# Design review: a minibinder for GrpE

The target was protein GrpE from the Patescibacteria group.

Target sequence: MSEKQNKLDNRQSRLAGTENRRQTTDDEEKKQKKDSLQKRYDELEHKYKRALADYQNLLKQTAKEKQEFIRYANEQFIHEILPVYDNLRLALKHAKDTPDGAGIRDGVKYILKQFKDVLNNLGVEEIKTAGMKFDHNTMEAIEGKGDKVKKEVRPGYTLHGKVIAPAKVIVA

Starting binder: MSREEFRAFVAEIAEQLAHLSAQLEAQVEIAAEVASSDDQRRETRNRARLLPLMRRYIRELTS

The predicted pose of the binder on its target:
């Protein structure tokens, strides 16, 4: 029993010394690993938040570009349809003076009213010229001299308040 | 305006409407794919209401 106990004591003393150094080294290694993992976690979180912010900014930019594209396409279509609309109005006016025009007149008149209503809902408005003073911001004088509108030769239009086709007028 | 001049003018309008209606159909299709708000969808529906009017004009002008 004494030899066995002395051998156990020496073993325990050696194991205790080794265990203390291992435990102190293990604690430092665990602290270094914890600090390294925390640093990597913080870096990953930072990268994630940055990637999320970049994605949200891309979504905002893409939405803005789509809105601008749609608005531009709408304005281009309005620029192209308004001359045709004006010619339909002229066709209606000419129909009463033309032998074959009477049959078309009532159908075209109804459709023009519907067309005007849709254009108004799109933000298109006709520039008022009758009895108005000439305004170079909304009108183009094609003939005459003076500062009052004598006659409207071709209608003008605004889109959401912006002049997209000036009225063509004769001034006196 | 002579009868011949009136018919030529009406035919030109019908051709322009046919071209613009095809353009509007393409634009409405694109706008429906990319619309991201109720305002954009409403504006697309409002523009699309021009299609039946243009088709009716073409029929009335060519009959």
């Amino acid at each position: 029993m004494s030899e066995k106990q002395n051998k156990l004591d020496n073993r325990q003393s050696r194991l205790a010394g080794t265990e203390n150094r291992r435990q102190t080294t293990d604690d430092e290694e665990k602290k270094q690993k914890k600090d390294s993992l925390q640093k990597r976690y913080d870096e990953l979180e930072h990268k994630y938040k940055r990637a999320l912010a970049d994605y949200q900014n891309l979504l905002k930019q893409t939405a803005k570009e789509k809105q601008e594209f749609i608005r531009y396409a709408n304005e281009q279509f309005i620029h192209e349809i308004l001359p045709v609309y004006d010619n339909l109005r002229l066709a209606l006016k000419h129909a009463k003076d033309t032998p074959d025009g009477a049959g078309i007149r009532d159908g075209v008149k109804y459709i023009l009213k519907q067309f005007k209503d849709v254009l108004n809902n799109l933000g298109v408005e006709e520039i008022k010229t009758a009895g108005m003073k000439f305004d170079h911001n909304t009108m183009e004088a094609i003939e005459g001299k003076g500062d009052k509108v004598k006659k409207e030769v071709r209608p003008g239009y605004t889109l959401h308040g912006k002049v997209i086709a000036p009225a063509k007028v004769i001034v006196a | 305006m002579s009868r011949e001049e009136f018919r030529a003018f009406v035919a030109e309008i019908a051709e322009q409407l046919a071209h613009l209606s095809a353009q509007l159909e393409a634009q409405v299709e694109i706008a429906a794919e990319v619309a991201s708000s109720d305002d954009q969808r409403r504006e697309t529906r409002n523009r699309a209401r021009l299609l039946p009017l243009m088709r009716r004009y073409i029929r009335e002008l060519t009959s």

All structures were predicted, and each effect came from comparing computed interfaces, not from measurement.

## 1. Positions 40, 50 and 61

The predicted affinity of the variant with Q to S at position 40, L to I at 50 and L to K at 61 came out far behind that of its parent, the starting binder. No reliable complex emerged. Binder L50, on helix 2, had rested against target F77, F115 and V118; isoleucine's branching may have fitted poorly there, though its effect was not isolated.

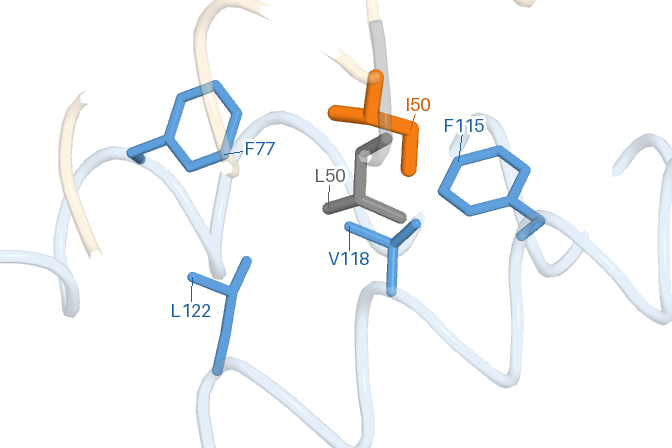
L to I at position 50 near target F77, F115 and V118, with the old side chain gray, the new one orange and target residues blue. The close-ups each come from a single predicted structure, whose polar contacts are dashed; the text goes by what most predictions agree on, which may be fewer bonds.

## 2. Positions 9, 24 and 43

Given F to Y at position 9, L to P at 24 and E to R at 43, the binder was expected to bind far less strongly. Its placement became uncertain. Proline probably disturbed helix 1 where leucine had met target F77, while arginine reversed the charge of a side chain hydrogen-bonded to target N74.

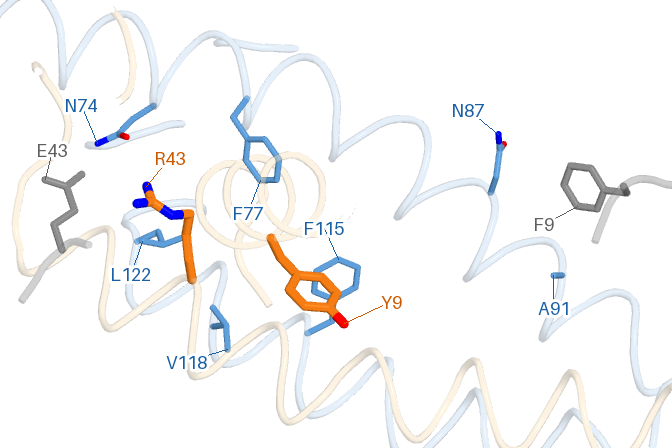
F to Y at position 9 and E to R at 43, overlaid on the parent's pose near target N74, N87 and A91.

## 3. Positions 2, 27 and 47

S to T at position 2, Q to N at 27 and R to F at 47 appeared to boost predicted binding, and this variant became the parent. Binder R47 had hydrogen-bonded to target N74; in a shifted pose, phenylalanine lay against target F77, F115 and V118. That hydrophobic patch plausibly preferred a ring to a charge, though the substitutions were not separated. Binder T2 only grazed the target, and N27 made no lasting contact.

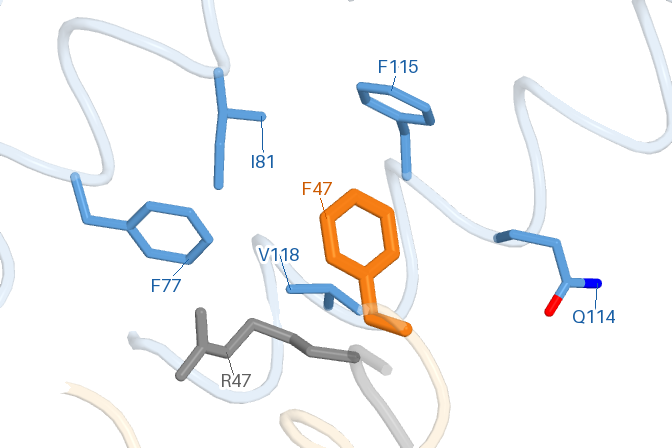
R to F at position 47 near target F77, F115 and V118, with the old binder overlaid on the new pose.

## 4. Positions 16, 17 and 24

Q to E at position 16, L to T at 17 and L to R at 24 versus the parent: far weaker predicted binding. No dependable pose remained. The two binder leucines had covered target V84, F115 and F77, which polar replacements probably suited poorly. Binder Q16 had hydrogen-bonded to target N87.

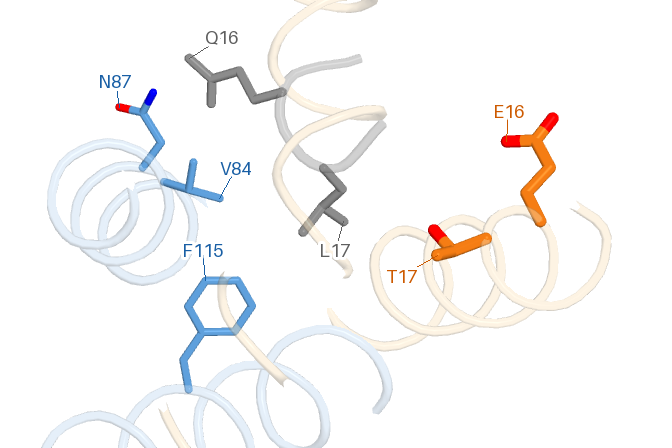
Q to E at position 16 and L to T at 17, overlaid on the parent's pose near target V84, N87 and F115.

## 5. Positions 13, 20 and 31

With I to F at position 13, L to K at 20 and A to F at 31 introduced, predicted affinity fell sharply. The binder could not be placed reliably. Lysine put a charge where leucine had met target E80, I81 and F115, and the rings may have crowded target N87, L88 or N74.

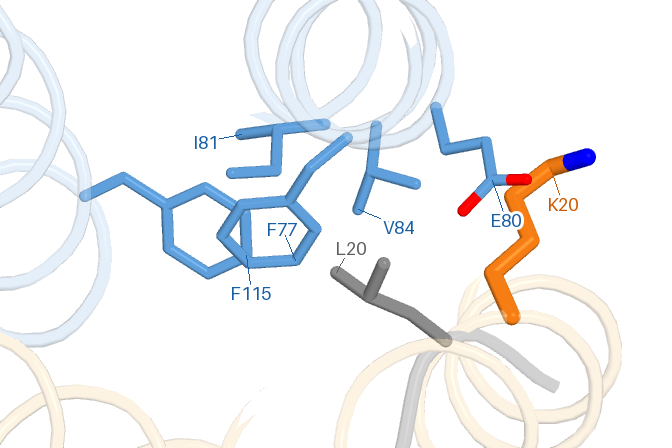
L to K at position 20, overlaid on the parent's pose near target E80, I81 and F115.

## 6. Positions 16, 40 and 51

The computed affinity of the variant with Q to R at position 16, Q to G at 40 and L to M at 51 came out far behind the parent's. No convincing complex formed. Arginine may have fitted badly beside target V84 and N87, and glycine may have loosened helix 2. Binder L51 had touched target F115.

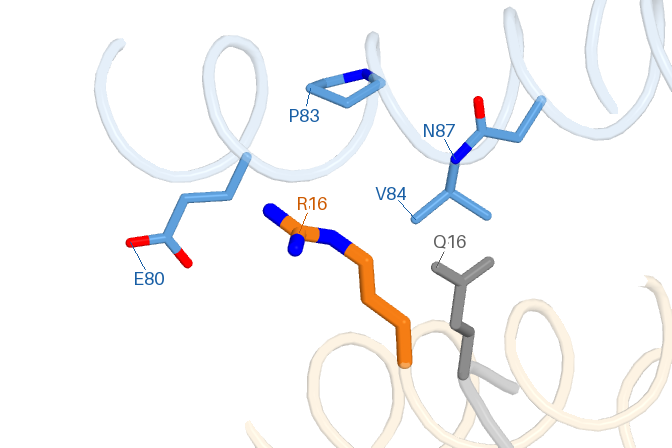
Q to R at position 16 near target E80, V84 and N87.

## 7. Positions 6 and 35

Given F to L at position 6 and A to E at 35, the binder was predicted to bind more strongly, and both substitutions were kept. Binder L6 retained the ring's contacts with target H94, A95, T98 and I104 but lost A91, while loop residue E35 merely brushed target K66 and I70. Binder M1 and R3 gained hydrogen bonds to target T98 and D100, suggesting that the smaller leucine let the N-terminus settle.

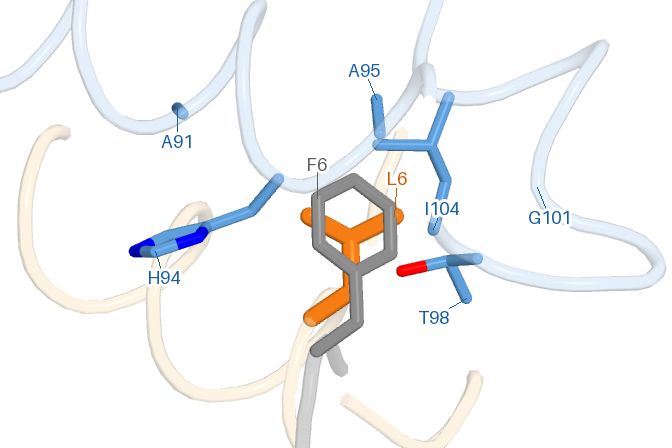
F to L at position 6 near target H94, A95, T98 and I104.

## 8. Positions 9 and 43

F to V at position 9 and E to D at 43 appeared to compromise predicted binding severely. Valine kept target A91 but lost L90 and H94, and the shortened acid moved from target N121 to L122. Binder L6 also left target H94 and A95. Either substitution could have driven this rearrangement.

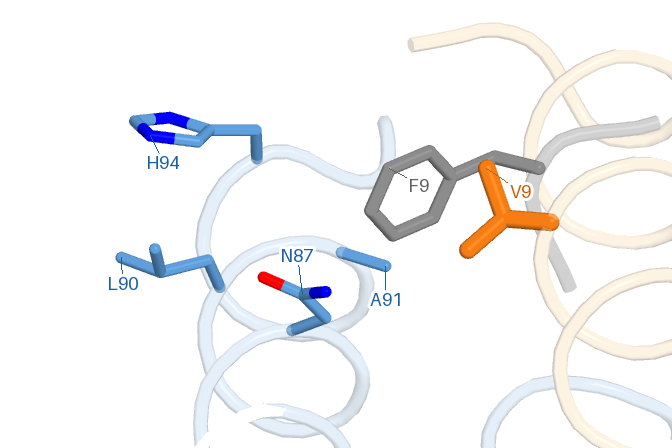
F to V at position 9 near target L90, A91 and H94.

## 9. Positions 46, 49 and 57

N to D at position 46, R to E at 49 and Y to L at 57 versus the parent: stronger predicted binding, so all three were carried forward. The pose shifted, and binder position 57 traded target G107 and Y110 for L112 while keeping I111. Leucine perhaps nested better among these aliphatic side chains. Binder D46 and E49 newly reached target L122 and V118, contacts that do not explain any benefit from their charge.

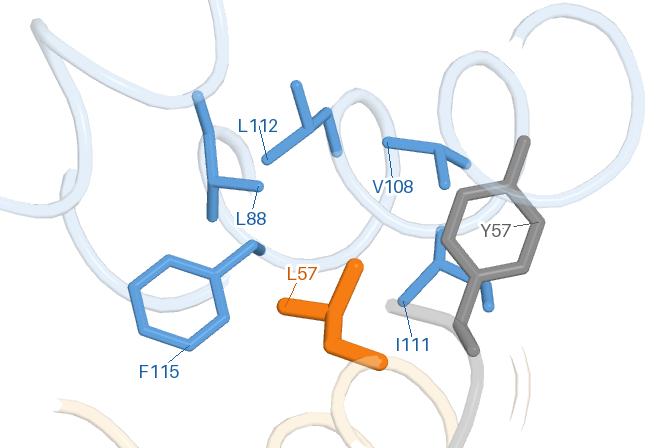
Y to L at position 57 near target I111 and L112, with the old binder overlaid on the new pose.

## 10. Positions 13 and 53

With I to T at position 13 and L to Q at 53 introduced, modelled affinity fell steeply. Threonine kept target L88 but lost N87; glutamine abandoned target I111, Q114 and F115 for V118. Making a hydrophobic contact polar on each helix was the likely cost.

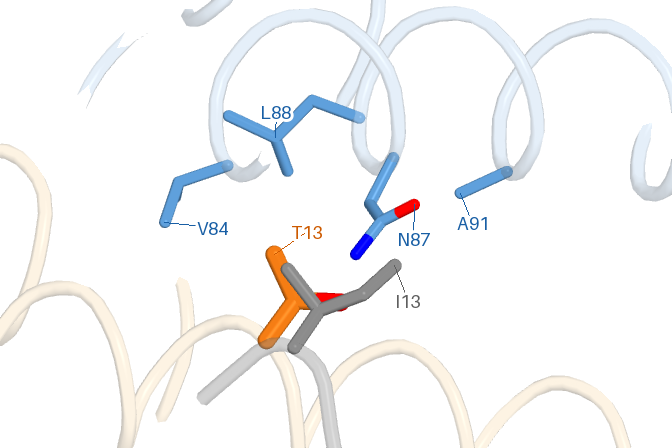
I to T at position 13 near target N87 and L88.

## 11. Positions 3, 16 and 53

The predicted affinity of the variant with R to K at position 3, Q to L at 16 and L to F at 53 came out behind the parent's. Lysine touched target D100 without arginine's salt bridge, and leucine still met target V84. Phenylalanine exchanged target I111 for V118, and its bulk may explain why binder L50 lost target F115.

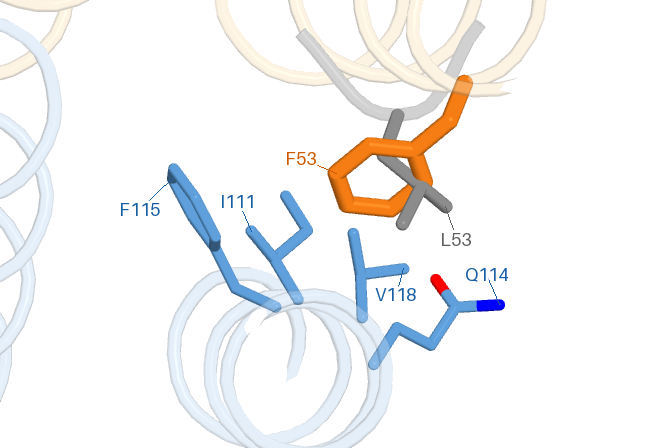
L to F at position 53 near target I111, Q114, F115 and V118.

## 12. Positions 9 and 16

Given F to Y at position 9 and Q to V at 16, the binder was expected to bind about as strongly, and the parent stayed. Tyrosine gained a hydrogen bond to target N87 but lost L90, while valine preserved the contact with target V84. Both sites seemed to tolerate these uncharged replacements.

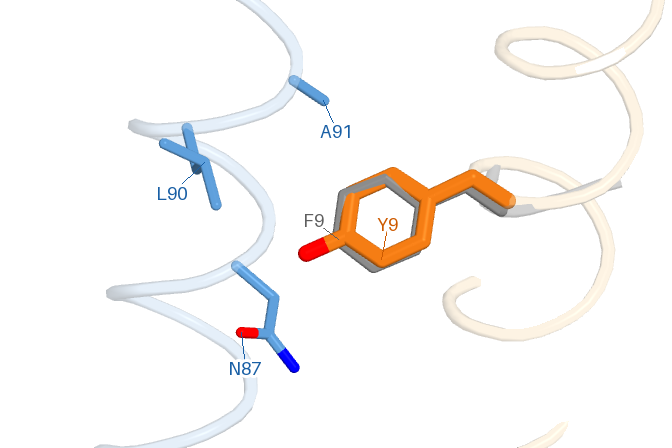
F to Y at position 9 near target N87, L90 and A91.

## 13. Positions 49, 56 and 60

E to R at position 49, R to Q at 56 and E to I at 60 appeared neutral for predicted binding and were not kept. Binder positions 49 and 60 still met target V118 and V108, respectively. Glutamine lost arginine's hydrogen bond to target Q114, which was either dispensable or offset by another change.

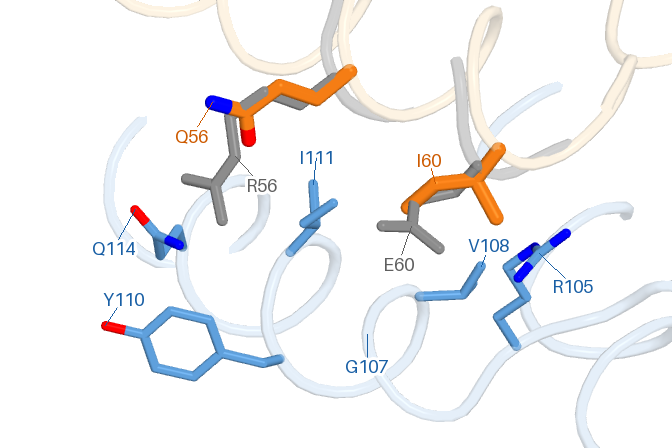
E to I at position 60 and R to Q at 56 near target V108, I111 and Q114.

## 14. Positions 20, 27 and 56

L to M at position 20, N to W at 27 and R to H at 56 versus the parent: much weaker computed binding. Methionine added target F77, and tryptophan settled against target F69, I70 and A73 and hydrogen-bonded to N74. However, histidine lost the bond to target Q114, and binder R3 its salt bridge. Accommodating the extra bulk may have strained the wider interface.

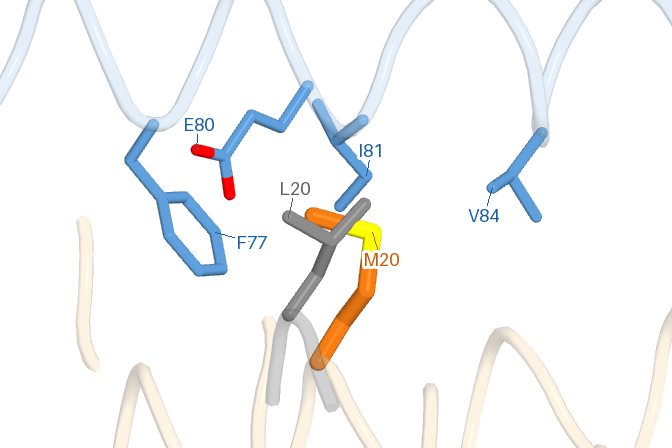
L to M at position 20 near target F77, E80 and I81.

## 15. Positions 9, 13 and 24

With F to L at position 9, I to N at 13 and L to W at 24 introduced, predicted affinity fell heavily. Contacts explained little: leucine lost target L90, but asparagine gained a hydrogen bond to target N87, and tryptophan kept target F77. Burying a polar amide beside target V84 and L88 may have been costly.

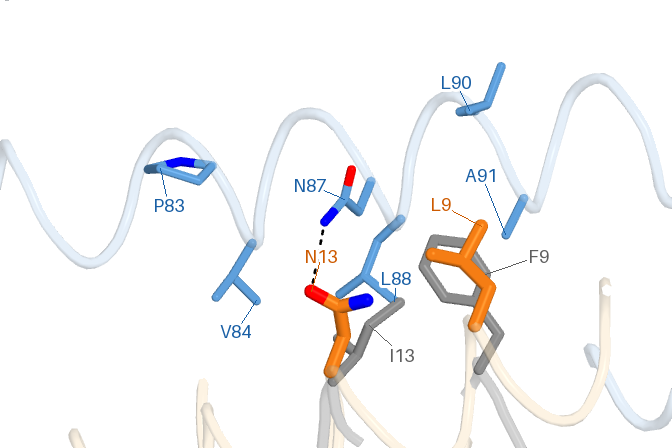
I to N at position 13 and F to L at 9 near target V84, N87, L88 and A91.

## 16. Positions 20, 24 and 49

The modelled affinity of the variant with L to F at position 20, L to V at 24 and E to K at 49 came out behind the parent's. Phenylalanine added target F77 and V84, while valine and lysine kept their predecessors' partners. Binder I30 lost target F69 and binder E33 its salt bridge to target K66, suggesting that the altered side-chain sizes nudged helix 1.

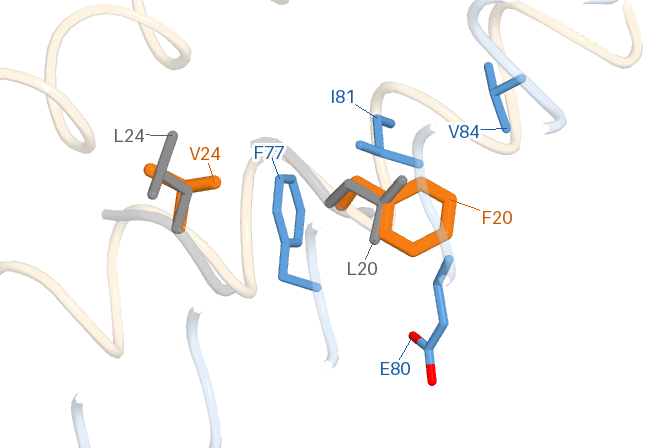
L to F at position 20 and L to V at 24 near target F77, E80, I81 and V84.

## 17. Positions 9 and 23

Given F to N at position 9 and Q to I at 23, the binder was predicted to bind about as strongly, so the parent remained. Asparagine gave up the ring's contacts with target N87, L90 and A91, and isoleucine, like glutamine, only skimmed target E80. The ring therefore seemed inessential in this parent.

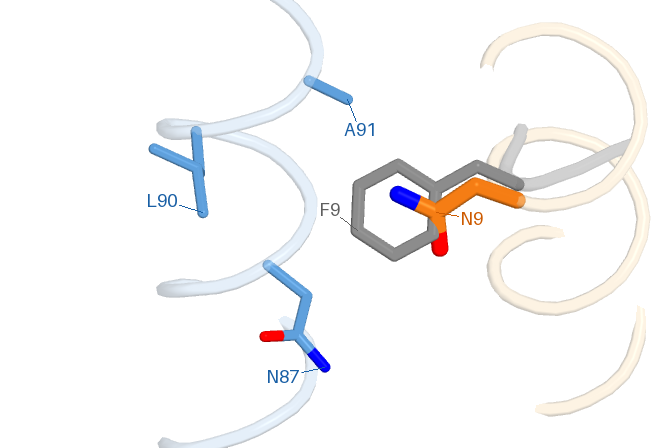
F to N at position 9 near target N87, L90 and A91.

## 18. Positions 38, 56 and 60

D to G at position 38, R to Q at 56 and E to I at 60 appeared neutral for computed binding and were not adopted. Binder position 38 had no stable target partner either way, and isoleucine stayed against target V108. As in variant 13, the hydrogen bond to target Q114 disappeared without evident net cost.

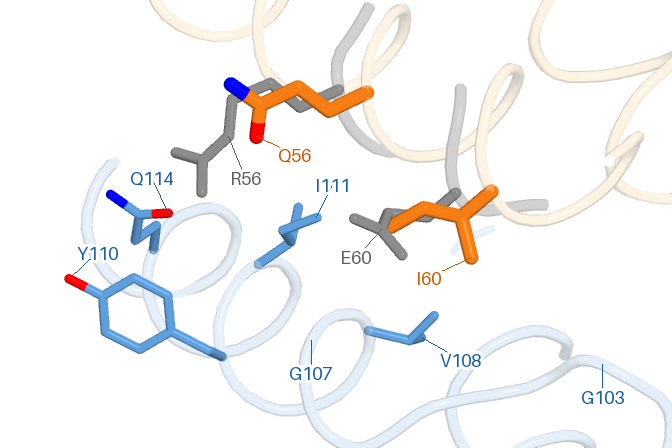
E to I at position 60 and R to Q at 56 beside target V108, Y110, I111 and Q114.

## What the predictions favored

The best design was variant 9, which had a confidently modelled interface and was predicted to bind far better than the start.

Final sequence: MTREELRAFVAEIAEQLAHLSAQLEANVEIAAEVESSDDQRRETRDFAELLPLMRRLIRELTS

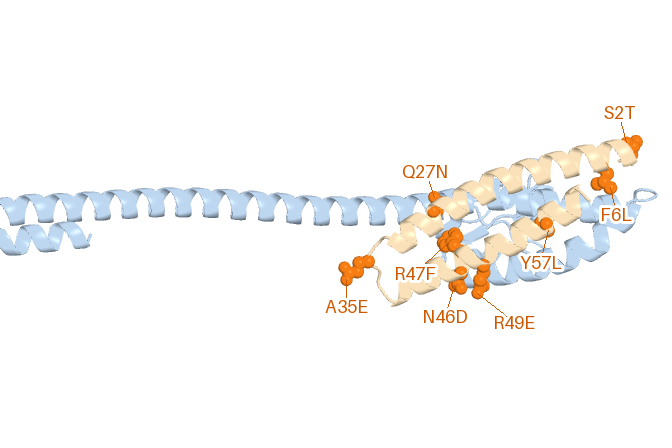
The final complex, with the target pale blue, the binder pale orange and side chains that differ from the start as orange spheres.

The predictions favored a hydrophobic face of mostly medium-sized side chains across both helices. On helix 1, binder L6 met target H94, A95 and I104, while binder I13, L17, L20 and L24 followed target L88, V84, I81 and F77. On helix 2, binder F47, L50, L53 and L57 covered target F77, I111, L112, F115, V118 and L122. Charge suited the edges, where binder R3 and E33 paired with target D100 and K66.

Binder positions 9, 16, 23, 38, 49, 56 and 60 accepted some changes. The predictions disfavored variants with polar residues at binder positions 13, 17 or 53, charge at 16, 20 or 24, proline at 24, or aromatic bulk at 13, 20, 24, 27 or 53, even when contacts were added. Because substitutions always came in groups, these single-position preferences remained inferences.